The target is a UBC core domain-containing protein from Bradyrhizobium.

Target sequence: MANANETPVPDPARGGEALERDLPLALKGRTLEEAGWCRIDALTLCVPLWSPSADFFLLRLQFHCYPEWPPSAQFVNPITKDYKLGDDDRWLPNIEAPHLRVHPNYNDQKRQLICNSTTLEFYDLRHSVEARHVWDPERHNFNHTLFTITEAMRLYYRGRQG

Starting minibinder sequence: GLSEEFQNLFRKFLFEIAMSEDPGEPSEELEELIEELGELAEEGFDEYAEEMDDSKREQYIDMLEEVLEEFDLSEEDEEVLEEIIETLEDYL

Structure prediction before any mutation:
Amino acid sequence: MANANETPVPDPARGGEALERDLPLALKGRTLEEAGWCRIDALTLCVPLWSPSADFFLLRLQFHCYPEWPPSAQFVNPITKDYKLGDDDRWLPNIEAPHLRVHPNYNDQKRQLICNSTTLEFYDLRHSVEARHVWDPERHNFNHTLFTITEAMRLYYRGRQG
Amino acid sequence: GLSEEFQNLFRKFLFEIAMSEDPGEPSEELEELIEELGELAEEGFDEYAEEMDDSKREQYIDMLEEVLEEFDLSEEDEEVLEEIIETLEDYL
């Protein structure tokens, strides 16, 4: 029988439906253009972010496991819209928050981790079963992910990683 | 520091880069922003480039060089970006 020690499982049809449901709520009457968000495809949303010193970053959210699990959250090269380990470190912020760090290559898995319970990678790469009160699809949506990352950037940004 | 005008314009430029689905067909919005960058460059960008620290100048240079490598811009637009890069390099 399945239990709480689960690995995220993709369900793109459900993810797309949940994004369609949740996006208007997060936009609060604005268009994507007015909010500054970019919908790349049915399962991908890109959000420009600026540090307090006006350094530009592009946050890519992907909804393949959403809403049962958080969106995937990755900082990417805005020119290629991808992240290449070792080559794109200038496009990763160094954020030294107690509740959020950006790891370019978590535990040598060649995967970026924005280490916070509102990101998919927190569960997919850490495999922790002891995280209480973490992602709850009945209480959380991707706007919690955005808010958490945005506030961490605003308060704890320490420059580019590369 | 940097002029708020340059920062806002560059911010919009990077946004249009990020919105592009086809680097081989740059959008009209991107071309307009490059033209605006060129106008700003002629109006005193030299002074702004001098006031940046080396780290920031290097960041802008790296970003612009990558855009030139990935996007199929017109010769005129490429010249604008190349002149901005050259100005930044003069102050390294």

Every structure and binding outcome here comes from computation rather than experiment.

## Variant 1: I17Y

The binder's I17, in helix 1, rests against target I79, and its backbone hydrogen bonds to target K81. The predicted outcome of I17Y is a large loss of binding. The binder no longer settles into a reliable position, perhaps because a tyrosine ring cannot fit where the compact isoleucine does. The starting design remains the running best.

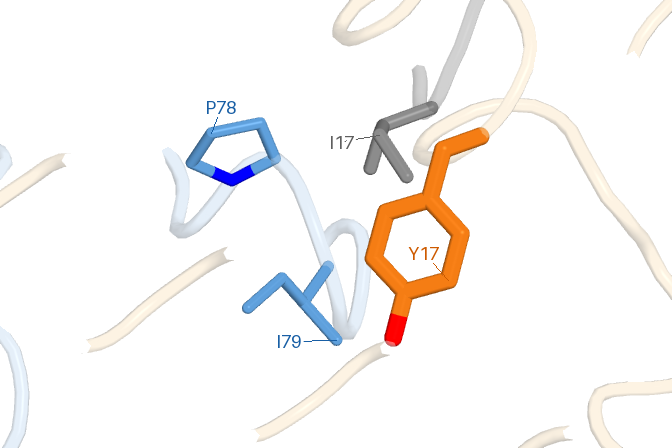
I17Y beside target P78 and I79, with the old side chain in gray, the new one in orange and target residues in blue. Only one of the repeated predictions is pictured each time, with dashes for its possible hydrogen bonds; the text follows the consensus of the predictions, so the two can differ.

## Variant 2: F15I+E21K+K56Q

Binder F15, in helix 1, lies against target G36 and P48. Its loop residue E21 has no stable partner, and K56, in helix 3, grazes target D55. Summary for F15I+E21K+K56Q: a predicted improvement, and all three carry forward.

K21 now reaches target I40, while I15 only brushes the old phenylalanine's partners and Q56 skims target S53, A54 and D55. Lysine's long hydrocarbon stem may suit the nonpolar I40, but no single substitution can take the credit.

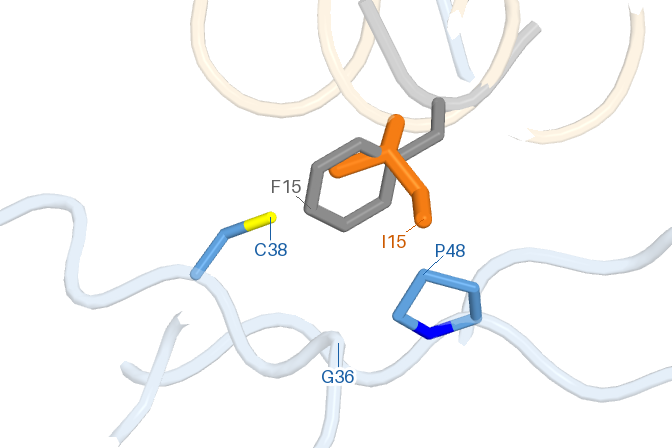
F15I beside target G36, C38 and P48.

## Variant 3: M63F

Binder M63, in helix 3, sits among target F56, P78, I79 and W91. Should the binder carry M63F, its affinity is predicted to rise, making this the running best.

Phenylalanine keeps the same partners. Binder F10 also gains contact with target F56, and binder L14 with target W50 and P78. A broad, rigid ring probably fills this hydrophobic patch better than flexible methionine.

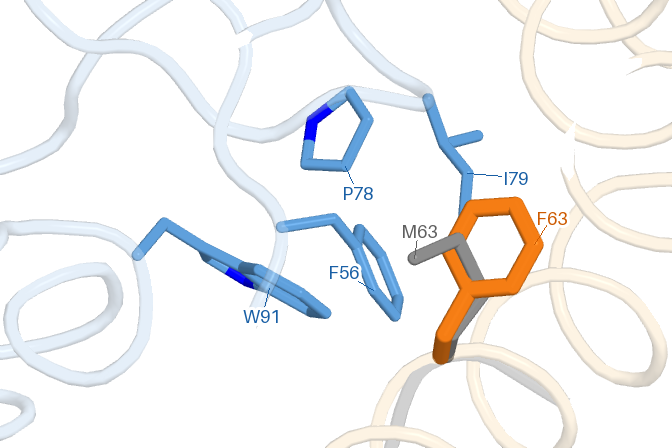
M63F among target F56, P78, I79 and W91.

## Variant 4: F10Y+E58D

Binder F10, in helix 1, leans on target F56, while E58, in helix 3, just reaches target R160. With F10Y+E58D, affinity is expected to decrease, so neither is kept.

Neither new residue holds a contact, and the binder shifts, with L14 leaving target P78 and M19 leaving target C38. Either the added hydroxyl near a nonpolar surface or the shorter acidic side chain could be responsible.

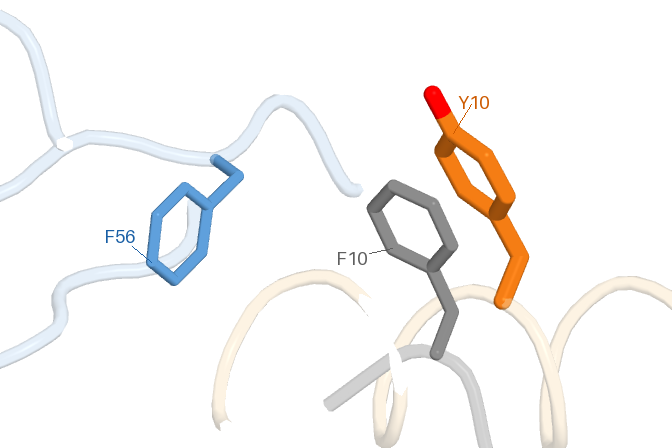
F10Y beside target F56.

## Variant 5: F10Y+A18D+M19S

Along the binder's helix 1, F10 touches target F56, A18 touches target L58, and M19 touches target C38. The backbone of A18 also hydrogen bonds to target K81. The computed outcome of F10Y+A18D+M19S is a severe loss of binding, and the set is dropped.

No dependable bound arrangement emerges. Burying an aspartate's charge beside a leucine is a plausible cause, although all three substitutions make this face more polar.

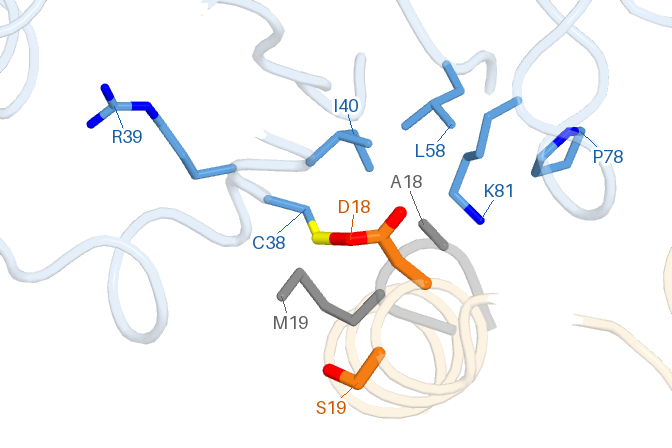
A18D+M19S with target C38, R39, I40, L58, P78 and K81.

## Variant 6: F10Y+F63L

Binder F10 and F63 both contact target F56, and F63 also meets target P78, I79 and W91. Summary for F10Y+F63L: a major predicted setback, leaving the running best unchanged.

Y10 has no lasting contact, and L63 retains only target F56 and P78. Leucine seems too small to span the patch, though F10Y may share the blame.

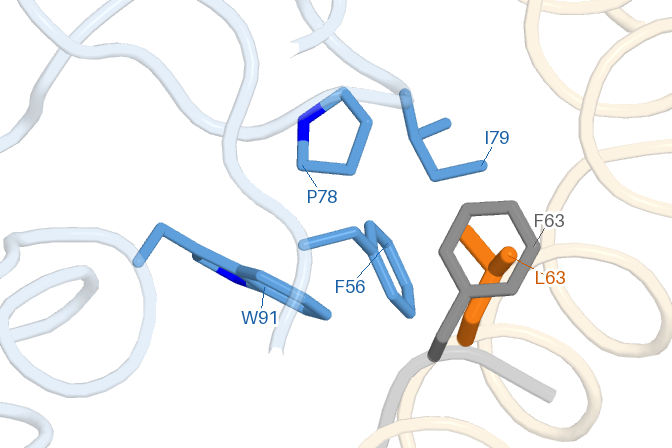
F63L among target F56, P78, I79 and W91.

## Variant 7: Q56R+F63I

Binder Q56 lightly touches target S53, A54 and D55, while F63 occupies the hydrophobic patch. Should the binder carry Q56R+F63I, its modelled affinity falls sharply, so both are discarded.

R56 hydrogen bonds to the backbone of target S53, but I63 keeps only target W91. As with leucine, the lost contacts suggest that position 63 needs reach as well as hydrophobicity, although neither substitution is tested alone.

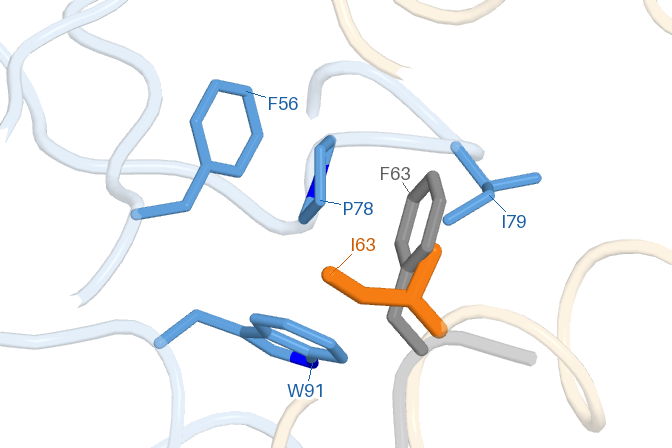
F63I among target F56, P78, I79 and W91.

## Variant 8: I17L+D53N+F71L

Binder I17 presses on target I79. In the binder's loops, F71 grazes that same residue and D53 has no regular partner. With I17L+D53N+F71L, affinity is expected to drop steeply, and none is retained.

The new residues keep much the same contacts, and the backbone of L17 bonds to target K81. However, binder A18 loses its bond to K81, and binder D62 loses its salt bridge to target R90. Leucine's different branching might nudge helix 1, but the cause is unresolved.

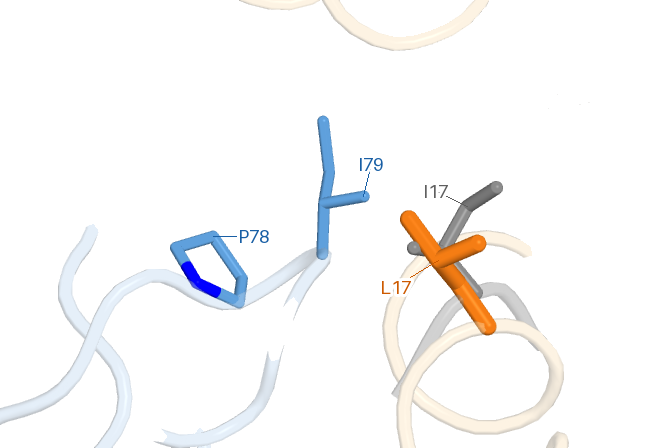
I17L beside target P78 and I79.

## Variant 9: Q59Y+E70L

In helix 3, binder Q59 lies against target F56, W91 and R160 and hydrogen bonds to the F56 backbone. Binder E70 touches target I79. The predicted outcome of Q59Y+E70L is a gain in binding, and both join the running best.

Y59 and L70 preserve those contacts, with chemistry that may suit them better. Tyrosine offers a flat ring to aromatic and arginine neighbours while still hydrogen bonding, and leucine replaces a charge beside the nonpolar I79. Either or both could explain the gain.

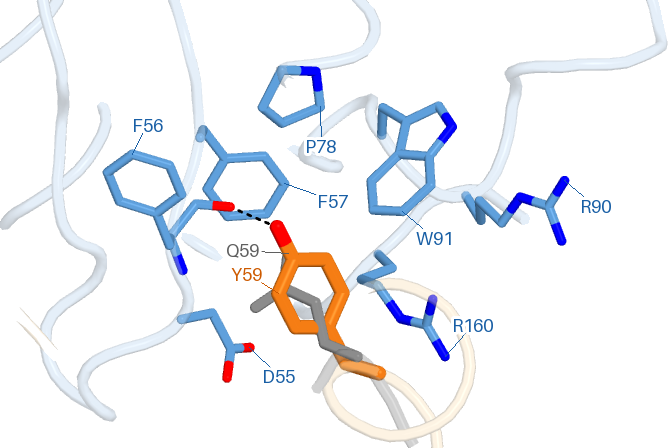
Q59Y with target D55, F56, F57, P78, R90, W91 and R160.

## Variant 10: A18R+Q56T

Binder A18 now nestles against target F56 and L58, its backbone still bonded to target K81. Binder Q56 hydrogen bonds to the backbone of target S53. Summary for A18R+Q56T: a large computed setback, and the pair is dropped.

The complex cannot be modelled with confidence. Arginine is probably too long and too charged for alanine's space, though threonine could also sacrifice the bond to S53.

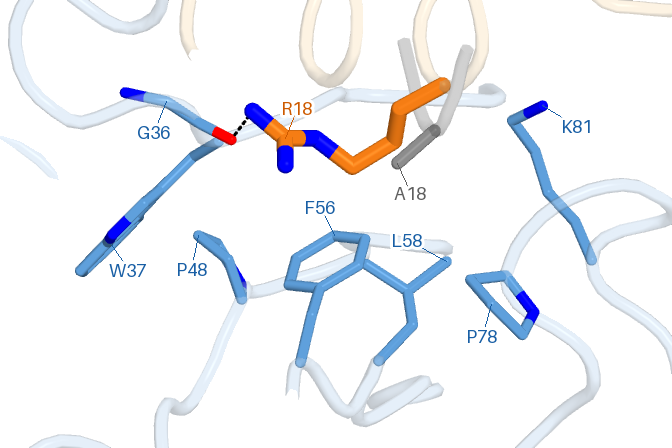
A18R with target G36, W37, P48, F56, L58, P78 and K81.

## Variant 11: A18W+D62N

Binder A18 sits against target F56 and L58, while D62, in helix 3, touches target R90 and forms a salt bridge with target R160. Should the binder carry A18W+D62N, its affinity is predicted to plunge, so the running best stands.

Again there is no trustworthy placement. Tryptophan is largely hydrophobic, so bulk is the likelier problem at position 18, although the effect of D62N cannot be separated here.

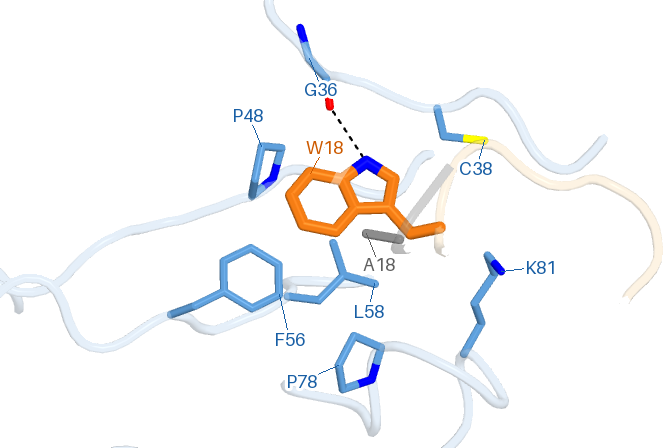
A18W with target G36, C38, P48, F56, L58, P78 and K81.

## Variant 12: A18L+K21V

Binder A18 faces target F56 and L58, and binder K21 lies along target I40, hydrogen bonding to its backbone. With A18L+K21V, affinity is expected to decrease greatly, and neither carries forward.

The binding geometry becomes uncertain. Losing the lysine may matter, but every variant that enlarges A18 ends this way, whatever the chemistry. That suggests a tight space, even though each has accompanying substitutions.

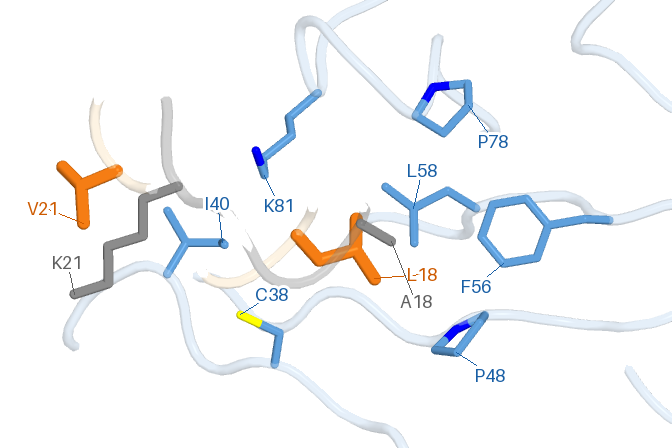
A18L+K21V with target C38, I40, P48, F56, L58, P78 and K81.

## Variant 13: E66Q

Binder E66, in helix 3, hydrogen bonds to target N77, touches target I79 and sits near the like-charged target D88. The predicted outcome of E66Q is no real change in binding, so E66 stays.

Glutamine keeps the N77 and I79 contacts, adds target W91 and removes the charge repulsion. Losses elsewhere, including the salt bridge from binder D62 to target R160, may offset those benefits.

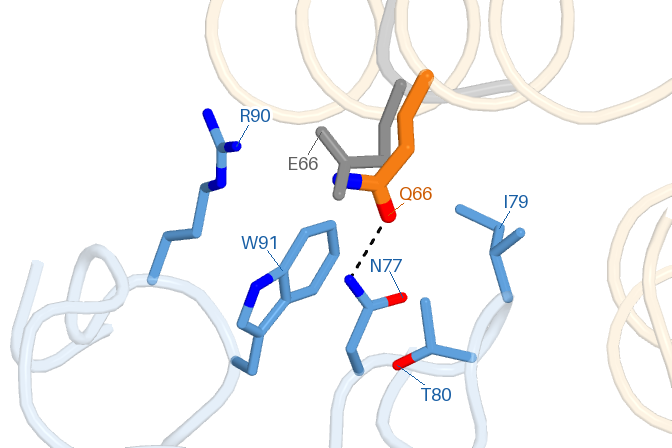
E66Q with target N77, I79, T80, R90 and W91.

## Variant 14: Y60N

Binder Y60, in helix 3, hydrogen bonds to the backbone of target A54. Summary for Y60N: a modelled improvement, which becomes the running best.

N60 makes no persistent contact, so its own interactions do not explain the gain. Binder D62 and E66 both form salt bridges with target R90, and binder Y59 reaches target D55. Removing a bulky ring may let helix 3 settle more favorably.

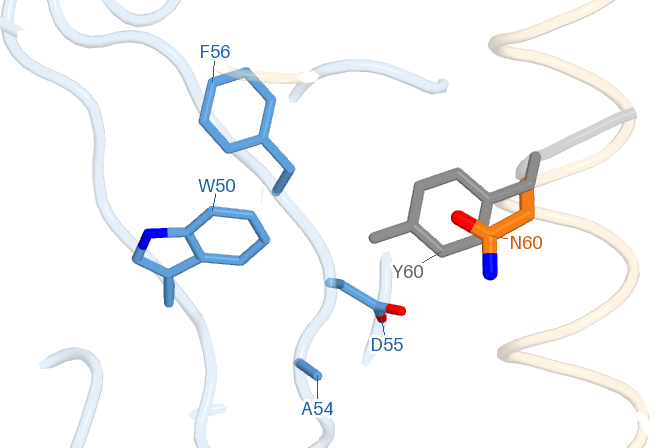
Y60N with target W50, A54, D55 and F56.

## Variant 15: S20A

Binder S20, in the loop after helix 1, hydrogen bonds through its backbone to target K81. Should the binder carry S20A, its predicted affinity holds steady, and S20 is retained. Alanine makes the same backbone bond, which is probably why the serine hydroxyl is dispensable.

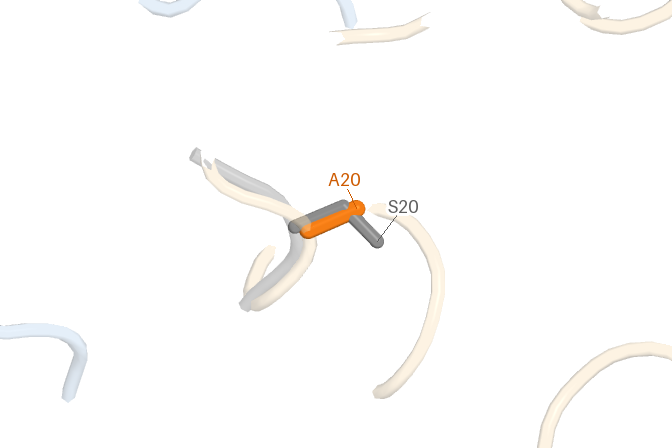
S20A, with no target residue close enough to be drawn.

## Variant 16: I17F

Binder I17 still contacts target I79 and bonds through its backbone to target K81. With I17F, affinity is expected to fall substantially, so isoleucine stays.

F17 keeps both interactions, but binder A18 loses target L58 and binder K21 loses its packing against target I40. The ring may push the neighbouring residues away, consistent with the poor prediction for tyrosine here.

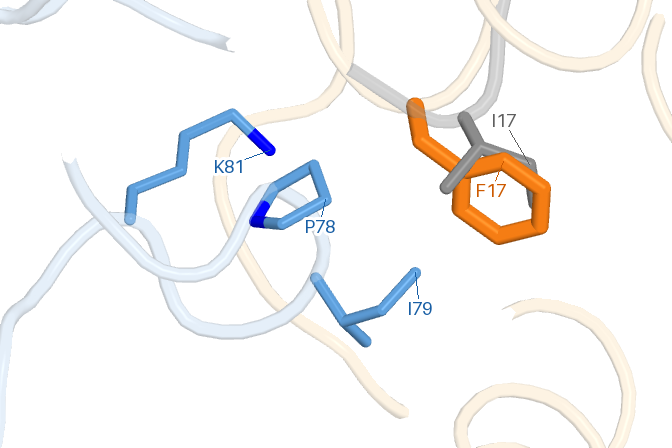
I17F beside target P78, I79 and K81.

## Variant 17: D62K

Binder D62 forms salt bridges with target R90 and R160. The computed outcome of D62K is essentially unchanged binding, and the running best keeps D62.

Lysine gives up the salt bridges and lies against target W91, while binder Q56 gains a hydrogen bond to target D55. The new contacts may compensate, or the salt bridges may contribute little, as is common where water competes for charges.

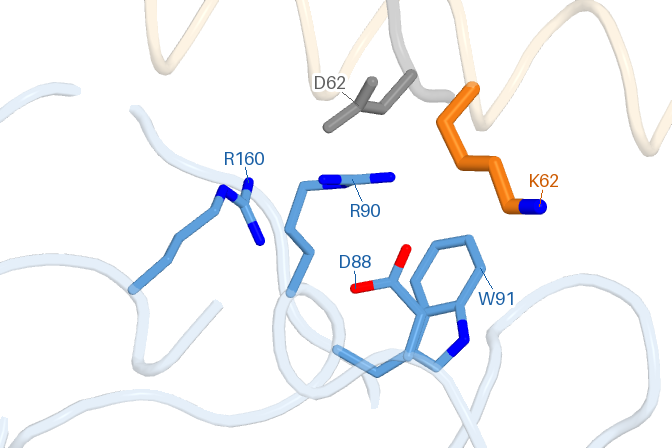
D62K with target D88, R90, W91 and R160.

## What this target wants

The best design overall carries F15I+E21K+K56Q+Q59Y+Y60N+M63F+E70L. It is predicted to bind far better than the starting design, with a confidently modelled interface.

Final sequence: GLSEEFQNLFRKFLIEIAMSKDPGEPSEELEELIEELGELAEEGFDEYAEEMDDSQREYNIDFLEEVLELFDLSEEDEEVLEEIIETLEDYL

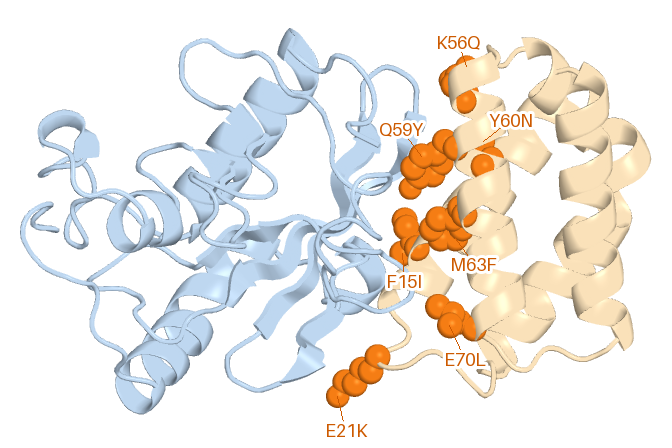
The whole final complex, with the target in pale blue, the binder in pale orange and side chains that differ from the start as orange spheres.

On the binder's helix 3, the predictions favor phenylalanine at position 63, spanning target F56, P78, I79 and W91. As a pair, they also favor tyrosine at 59, combining ring contacts with a hydrogen bond, and leucine at 70 against target I79. At position 60, the smaller asparagine is preferred to tyrosine.

On helix 1, they favor a close fit: isoleucine at 17 against target I79, and alanine at 18 against target F56 and L58. The backbones of binder residues 17, 18 and 20 hold target K81, while binder K21 reaches target I40.

The predictions argue against aromatic rings at binder position 17. Less certainly, because the substitutions come in groups, they discourage anything larger than alanine at 18, leucine or isoleucine at 63, and tyrosine at 10. S20A, D62K and E66Q are tolerated, suggesting that well-fitted nonpolar surfaces matter more here than those polar side chains.